# Mutating an antibody Fv against a DUF3343 protein

The target is a DUF3343 domain-containing protein from Actinomycetota: MNESNCYVILFDSTHQALSGEKALKEGGIKHAVINTPREFSVDCGISLRVEPHLKDDAVSALDAGGVMHAGVEPYRSRWK

The starting Fv, with VH and VL each numbered sequentially: VH: EVQLQQSGPELVRPGASMKISCKASGYTFTDYFINWVKQSHGKNLEWIGLIFPLEGFTSYNQKFKGKATLTVDKSSSTAYMELLSLTSEDSAVYYCARLDIELLDALDGDYWGQGTTLTVSS VL: QAVVTQESALTTSPGETVTLTCRSSTGAITDFDQVNWVQEKPDHLFTGLIGGTSNRSPGVPARFSGSLIGDKAALTITGAQTEDEAIYFCALQLSFITVFGGGTKLTVL

Predicted complex (target, then binder):
């Protein structure tokens, strides 16, 4: 089964990625920092990974912090 | 083959600064974080910080803020750590290591340099 | 401040199966987390064994495996060999911070 098992938050810059990480941390949203998966066409090599049940909370935390991002995509982490 | 080649051992006087180099080969330098690690007195490992070569982003262990400065030269695929205001407590072996976060290539663990021995003596 | 804890020393014999563990002070280590395993041999030879908790690096012998056991990450050596005598570190990746365990000295007699 090759179904997605997480969400990846993509960014256009390192500044956005760092601001996003800070926003999730301050919001108490469990997340991991990852290298941007090669299948995504964005300039920033830093992305955030969240579990599916936290996707909406993560987006809300980014919005509350005024953090711009380049998309929130379902993804299958090869690690799992 | 992934390799990280560090600069050779250094003997320096207290109060000096020094820079350790870490030349990467066998992979795309800008795709991976580089960790820096201090090993003193047997098996202790202390994380110093990391750098993301693509954009020069750094994260430091609070203990090493003001002591260590991490930089890269993308054109030579070389990472650097500068240690400032050296004291005998800085005598240790220092390593660079390539960090694979979320496994861009799925199968890779860390790759470590051979270490750089620093001796600070009066 | 996260602390990662490992057995300080373990002794095994050639051919035996031995398991080293890695525990986090921040809570259970789960399949969400990333733990790397690194082997140190004399003189200061570090080899990455396991990335992403369970992924064996290229060229690492198949007797090495990484897993989760209960709340901990584990490194298992199935059929230990005398050359496996070394210090083994786990490293937990927390956001932009790497936290190393204290290392386990494995003796193979």
């Amino acid at each position: 089964m090759n179904e997605s098992n997480c969400y990846v938050i993509l960014f256009d810059s390192t500044h956005q990625a760092l601001s996003g990480e800070k926003a999730l941390k301050e919001g108490g949203i469990k997340h991991a920092v990852i290298n941007t998966p090669r299948e995504f066409s964005v300039d920033c090599g830093i992305s955030l990974r969240v579990e599916p049940h936290l996707k909406d909370d993560a987006v809300s935390a980014l919005d509350a912090g005024g953090v711009m991002h380049a998309g929130v995509e379902p993804y299958r982490s090869r690690w799992k | 083959e992934v390799q990280l080649q560090q600069s050779g051992p250094e003997l320096v006087r207290p109060g000096a600064s020094m820079k350790i180099s870490c030349k990467a080969s066998g992979y795309t330098f800008t795709d991976y974080f580089i960790n820096w690690v201090k090993q003193s007195h047997g098996k202790n490992l202390e994380w110093i910080g990391l750098i993301f070569p693509l954009e020069g982003f750094t994260s430091y262990n609070q203990k090493f803020k003001g002591k260590a400065t991490l930089t890269v030269d993308k054109s030579s695929s070389t990472a650097y750590m500068e240690l400032l205001s050296l004291t005998s407590e800085d005598s240790a072996v220092y390593y660079c290591a390539r960090l694979d976060i979320e496994l861009l290539d799925a199968l890779d663990g860390d790759y470590w340099g051979q270490g750089t021995t620093l001796t600070v003596s009066s | 401040q996260a602390v990662v804890t490992q057995e300080s020393a373990l002794t095994t014999s050639p051919g035996e199966t031995v398991t080293l563990t890695c525990r986090s002070s921040t809570g259970a280590i789960t399949d969400f987390d990333q733990v790397n395993w690194v082997q140190e041999k004399p003189d200061h030879l570090f080899t990455g064994l396991i990335g992403g908790t369970s992924n064996r690096s290229p060229g690492v012998p198949a007797r090495f495996s990484g897993s989760l056991i209960g709340d901990k990450a584990a490194l298992t050596i199935t059929g230990a060999q005398t050359e496996d005598e070394a210090i083994y570190f786990c490293a937990l990746q927390l956001s932009f911070i790497t936290v190393f365990g204290g290392g386990t000295k494995l003796t193979v007699l």

All structures here are computer models, and the binding effects are predicted from them rather than measured.

## Step 1: VH A106P

VH Ala106, in CDR-H3, grazes the target's Arg78. Is it correct to say that the A106P variant outperforms the starting design?

Prediction: Correct, it outperforms it, and Pro106 is carried forward. The proline rests against Arg78, and VL Thr30 gains a hydrogen bond to the target's Lys30. The ring probably adds contact surface while stiffening the loop.

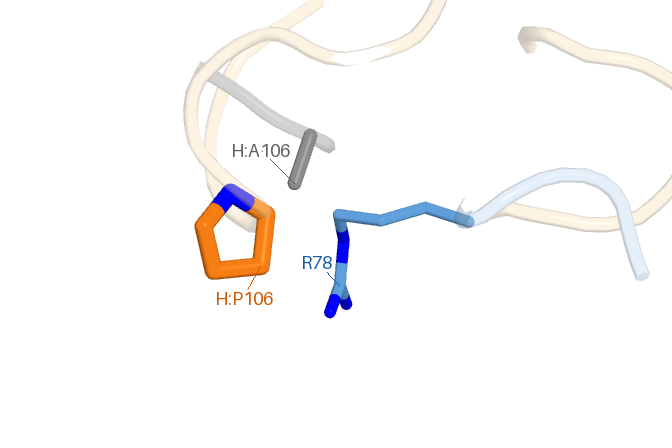
VH A106P beside target Arg78, with the old side chain gray, the new one orange and target residues blue. These views use one predicted model apiece and draw its polar contacts as dashes; the text counts only contacts that most of the models share.

## Step 2: VH L103V + VH P106Y

VH Leu103 brushes the target's Arg78 and Trp79, while VH Pro106 lies against Arg78. How should this variant rank against the best design so far?

Prediction: Level with it, so neither mutation is kept. Val103 meets the target's Asn35, and Tyr106 only skims Arg38 and Arg78. VL Asp33 gains a salt bridge to Lys30 as VL Thr30 loses its hydrogen bond there. Gains and losses seem to cancel.

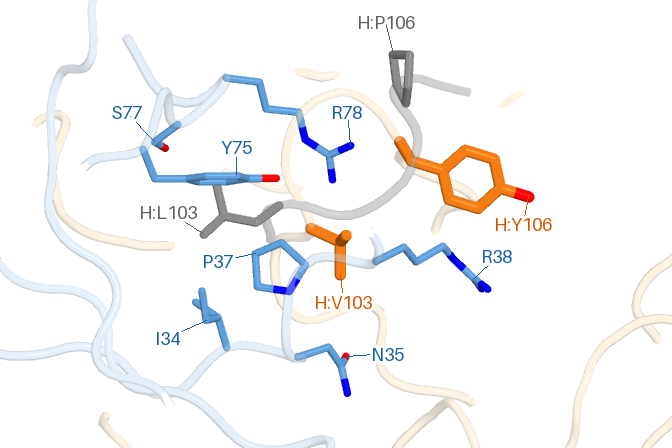
VH L103V + VH P106Y with target residues including Asn35, Arg38 and Arg78.

## Step 3: VH L104D + VH P106Q + VL F32W

VH Leu104 contacts the target's Asn35 and Arg38, and VH Pro106 contacts Arg78. VL Phe32 nestles among Lys30, His31, Ala32, Arg49, Val50 and Glu51. Does the binder attach better after these mutations?

Prediction: No, it attaches less well. Asp104 and Gln106 make only glancing contacts, and Trp32 loses the target's His31 and Ala32. Poorer packing is a plausible cause, though it could lie at any of the three sites.

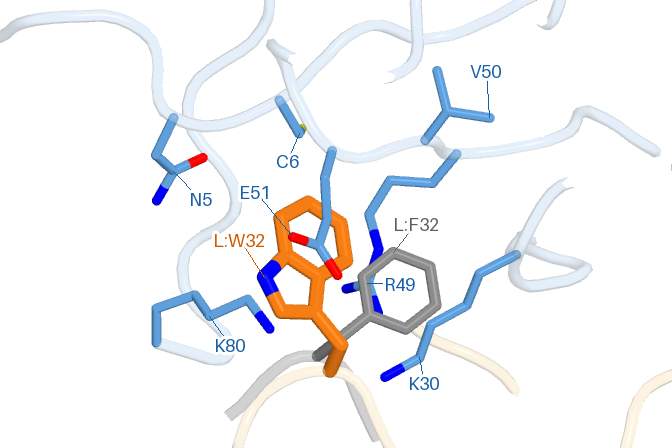
VL F32W with target residues including Lys30, Arg49, Val50 and Glu51.

## Step 4: VH F57Q + VL S95F

VH Phe57, in CDR-H2, covers the target's Thr14, Leu18 and Ile46. VL Ser95, in CDR-L3, hydrogen-bonds to Glu21. What happens to binding in this variant?

Prediction: It likely falls sharply. The model cannot place the binder reliably, so there are no new contacts to read. Removing a ring from a hydrophobic patch could be costly, as could crowding Glu21 with a new one.

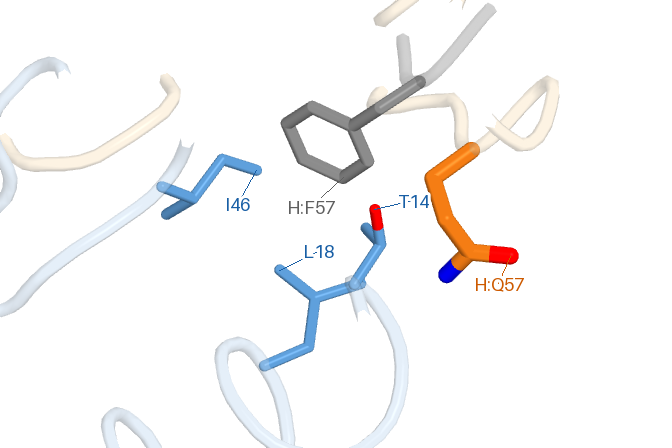
VH F57Q with target Thr14, Leu18 and Ile46.

## Step 5: VH L99F + VL F96Y

VH Leu99 lightly touches the target's Asn35. VL Phe96 sits against Leu18, Glu21, Val33 and Ile46. Does this variant weaken or strengthen the association?

Prediction: It weakens it greatly. Phe99 finds no lasting contact, Tyr96 loses Ile46, and the salt bridge from VH Asp31 to the target's Arg38 disappears. The added hydroxyl may suit this largely hydrophobic site poorly, or the bulkier Phe99 may disturb neighboring loops.

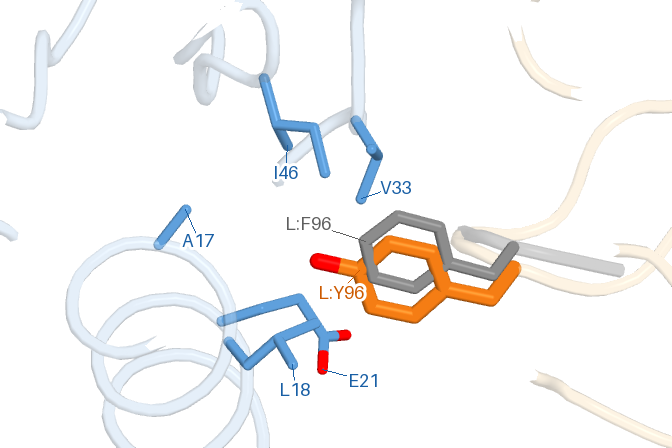
VL F96Y with target Ala17, Leu18, Glu21, Val33 and Ile46.

## Step 6: VH L99Q + VL T30D + VL G52H

VH Leu99 grazes the target's Asn35, VL Thr30 hydrogen-bonds to Lys30, and VL Gly52 skims Trp79. Is it correct to say that this variant outperforms the best design so far?

Prediction: Incorrect, it underperforms. Gln99 has no stable target contact, while His52 leans on Trp79. Asp30 forms a salt bridge with Lys30 but also approaches the negatively charged Glu51. That repulsion may offset the gain, although either other mutation could be responsible.

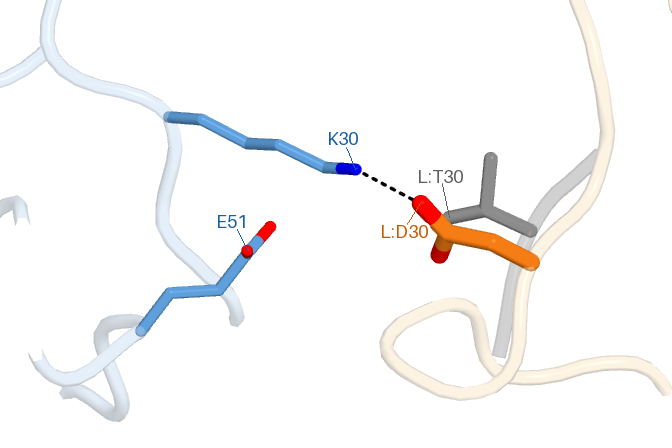
VL T30D with target Lys30 and Glu51.

## Step 7: VL S95D

VL Ser95 hydrogen-bonds to Glu21, on a target helix. Where should the S95D variant rank relative to the best design so far?

Prediction: Below it. Asp95 reaches the target's Lys25 for a salt bridge, but puts a negative charge beside Glu21. Trading a hydrogen bond for repulsion apparently costs more than the salt bridge returns.

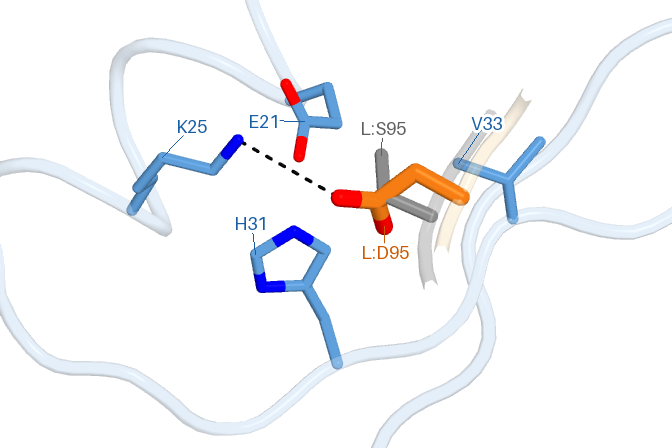
VL S95D with target Glu21, Lys25, His31 and Val33.

## Step 8: VH F33H + VH E102I

VH Phe33, in CDR-H1, lies against the target's Asn35 and Ile46. VH Glu102 contacts Ile34, forms a salt bridge with Arg49 and hydrogen-bonds to Ser77 and Trp79. Would you say the binder attaches better after these mutations?

Prediction: No, it attaches less well. His33 hydrogen-bonds to Asn35 but leaves Ile46, and Ile102 gives up the glutamate's polar bonds to rest on Asn35. This pair alone cannot show which mutation matters.

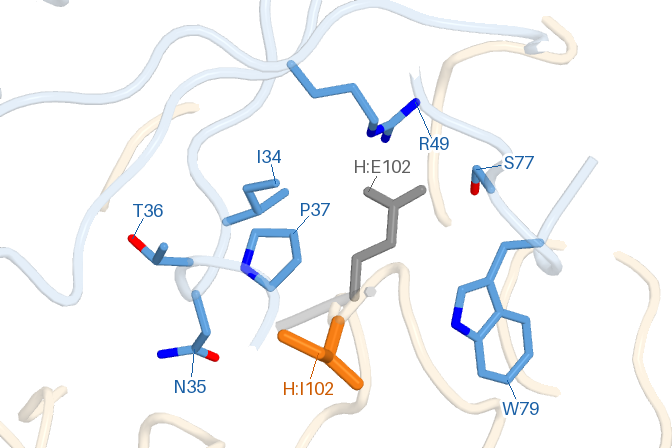
VH E102I with target residues including Ile34, Asn35, Arg49, Ser77 and Trp79.

## Step 9: VH D31E + VH L103V + VL F96Y

VH Asp31 forms a salt bridge with the target's Arg38, and VH Leu103 brushes Arg78 and Trp79. VL Phe96 contacts Leu18, Glu21, Val33 and Ile46. What happens to binding here?

Prediction: It likely goes down. Glu31 trades the salt bridge for a backbone hydrogen bond to Asn35, and Val103 only grazes Arg78. As in step 5, Tyr96 loses Ile46 and VH Phe57 loses Thr14. The repetition casts suspicion on the tyrosine without isolating it.

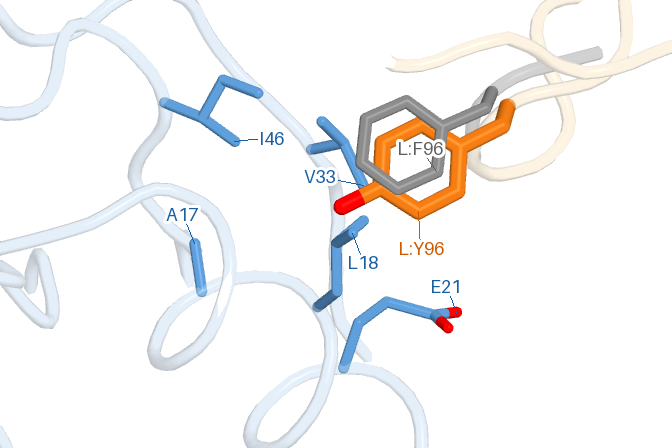
VL F96Y with target residues including Leu18, Val33 and Ile46.

## Step 10: VH F33L + VH D105A + VL S95A

VH Phe33 contacts the target's Asn35 and Ile46, VH Asp105 has no consistent partner, and VL Ser95 hydrogen-bonds to Glu21. Do these mutations weaken or strengthen the association?

Prediction: They weaken it. Leu33 makes no lasting contact, and Ala105 just reaches Arg38. Ala95 still touches Glu21 but has no hydroxyl to bond with it. The losses at VH 33 and VL 95 are both plausible causes.

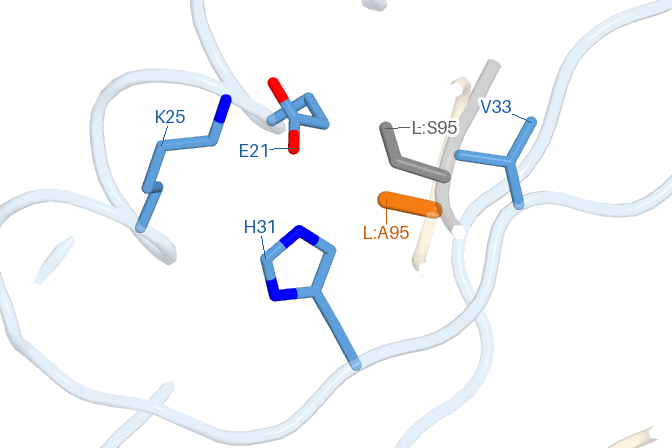
VL S95A with target Glu21, Lys25, His31 and Val33.

## Step 11: VH E102I

VH Glu102 touches the target's Ile34 and bonds to Arg49, Ser77 and Trp79. Is it correct to say that E102I alone outperforms the best design so far?

Prediction: Incorrect, performance is on par, and the mutation is not kept. Ile102 retains only Ile34, while VH Leu104 picks up Ile34 and Pro37. Hydrophobic contact appears to compensate for the lost polar bonds. This suggests that the decline in step 8 involves His33, alone or in combination.

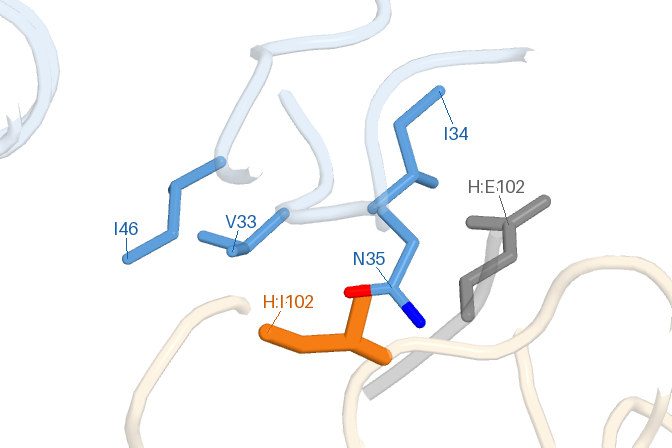
VH E102I with target Val33, Ile34, Asn35 and Ile46, the old binder laid onto the new pose.

## Step 12: VH E102L + VL T30E

VH Glu102 again starts against the target's Ile34, Arg49, Ser77 and Trp79, and VL Thr30 hydrogen-bonds to Lys30. How should this variant rank against the best design so far?

Prediction: Above it, and both mutations are carried forward. Leu102 lightly touches Ile34, VH Leu104 reaches Tyr75, and VL Gln34 gains a hydrogen bond to the backbone of Val33. Glu30 forms a salt bridge with Lys30 without the close approach to Glu51 seen for aspartate. Its longer side chain may place the charge better, but the two mutations share the credit.

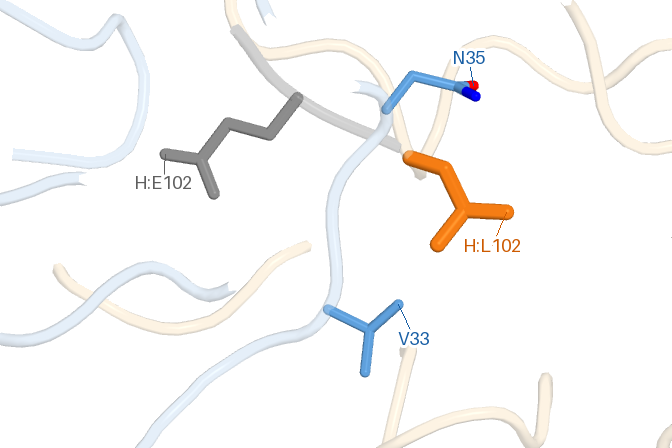
VH E102L with target Val33 and Asn35, the old binder laid onto the new pose.

## Step 13: VH F57Y + VH P106N + VL F32G

VH Phe57 now contacts the target's Leu18, and VH Pro106 has no consistent partner. VL Phe32 spans Lys30 to Ala32 and Arg49 to Glu51. Does the binder attach better after these mutations?

Prediction: No, it attaches far less well. Tyr57 keeps Leu18, and Asn106 skims Arg38. Gly32 preserves a backbone hydrogen bond to Arg49 but loses all the ring's packing, and VL Gln34 lets go of Arg49. The missing ring is the likeliest cause, though it is not tested alone.

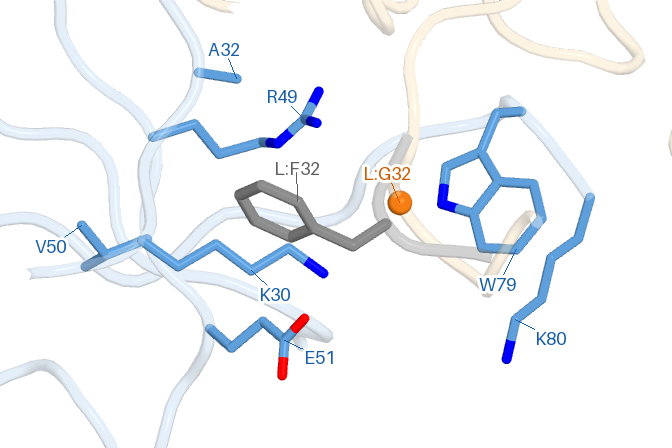
VL F32G with target residues including Lys30, Ala32, Arg49, Val50 and Glu51.

## Step 14: VH F33S + VH L54R + VL N55G

VH Phe33 contacts the target's Ile46, VH Leu54 has no stable contact, and VL Asn55, in CDR-L2, lies against Arg78. What happens to binding in this variant?

Prediction: It likely goes up, and all three mutations are carried forward. Ser33 hydrogen-bonds to Asn35, Arg54 brushes the loop from Val42 to Gly45, and VH Glu55 gains a hydrogen bond to that loop's backbone. VL Gly55 forms a backbone-to-backbone hydrogen bond with Trp79. Smaller side chains may let the surfaces settle closer. His33 also bonded to Asn35, so that bond alone is unlikely to explain the gain.

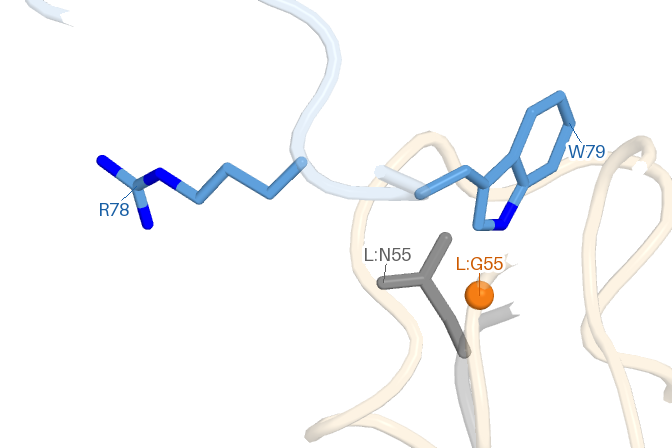
VL N55G with target Arg78 and Trp79.

## Step 15: VH E55I + VL Q34L + VL G52Y

VH Glu55 lies along the target's Cys44, Gly45 and Ile46, hydrogen-bonding to the Gly45 backbone. VL Gln34 hydrogen-bonds to Arg49 and the Val33 backbone, and VL Gly52 grazes Trp79. Does this variant weaken or strengthen the association?

Prediction: It weakens it greatly. Ile55 keeps only Ile46, Leu34 rests on Lys30 and Ala32, and Tyr52 meets Lys30, Arg49 and Glu51. VH Ser33 and VH Leu102 also lose their hydrogen bonds to Asn35. The new packing probably cannot replace the lost bonds, and the bulky tyrosine may shift the fit.

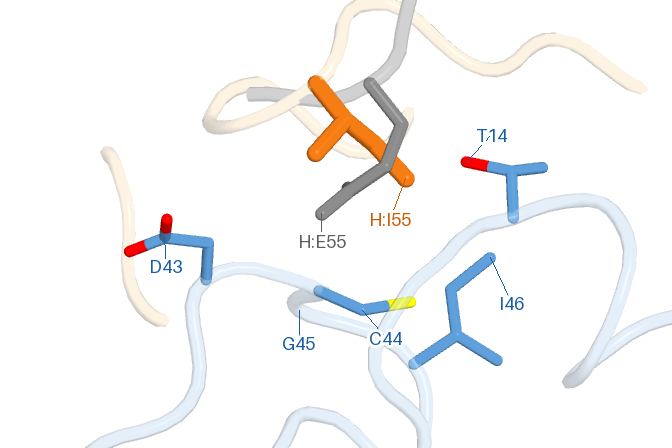
VH E55I with target Thr14, Asp43, Cys44, Gly45 and Ile46.

## What this target wants from a binder

The best design overall comes from step 14 and is predicted to bind far better than the start. It carries VH F33S + L54R + E102L + A106P and VL T30E + N55G.

Its sequence is: VH: EVQLQQSGPELVRPGASMKISCKASGYTFTDYSINWVKQSHGKNLEWIGLIFPREGFTSYNQKFKGKATLTVDKSSSTAYMELLSLTSEDSAVYYCARLDILLLDPLDGDYWGQGTTLTVSS VL: QAVVTQESALTTSPGETVTLTCRSSTGAIEDFDQVNWVQEKPDHLFTGLIGGTSGRSPGVPARFSGSLIGDKAALTITGAQTEDEAIYFCALQLSFITVFGGGTKLTVL

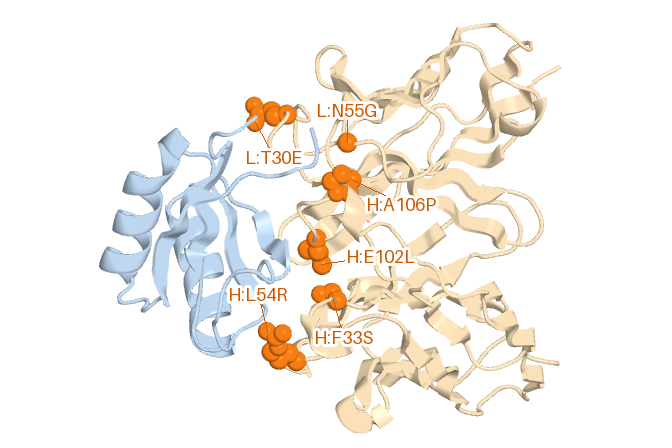
The final complex, with the target pale blue, the binder pale orange and side chains that differ from the start as orange spheres.

The predictions favor keeping three phenylalanines: VH Phe57 and VL Phe96 on the hydrophobic patch around the target's Leu18 and Ile46, and VL Phe32 between Ala32 and Val50. Every variant replacing one fares worse, though always alongside other mutations.

In CDR-H3, they favor proline at VH 106, the only substitution that improves predicted binding on its own. Hydrophobic side chains also suit this loop, with VH Leu102 and Leu104 covering the target's Ile34.

The favored design meets positive charges with acids: VL Glu30 and Asp33 at the target's Lys30, VL Asp31 at Lys80, VH Asp105 at Arg78 and VH Asp108 at Arg38. It has small residues at VH 33 and VL 55, and hydrogen-bonding side chains at VH 55, VL 34 and VL 95.

The predictions argue against an acid beside the target's Glu21, where neutral VL Ser95 does better. More tentatively, they disfavor aspartate near Glu51, bulk at VL 52, replacing VH Leu99, and trading the hydrogen bonds of VH Glu55 and VL Gln34 for hydrophobic contact.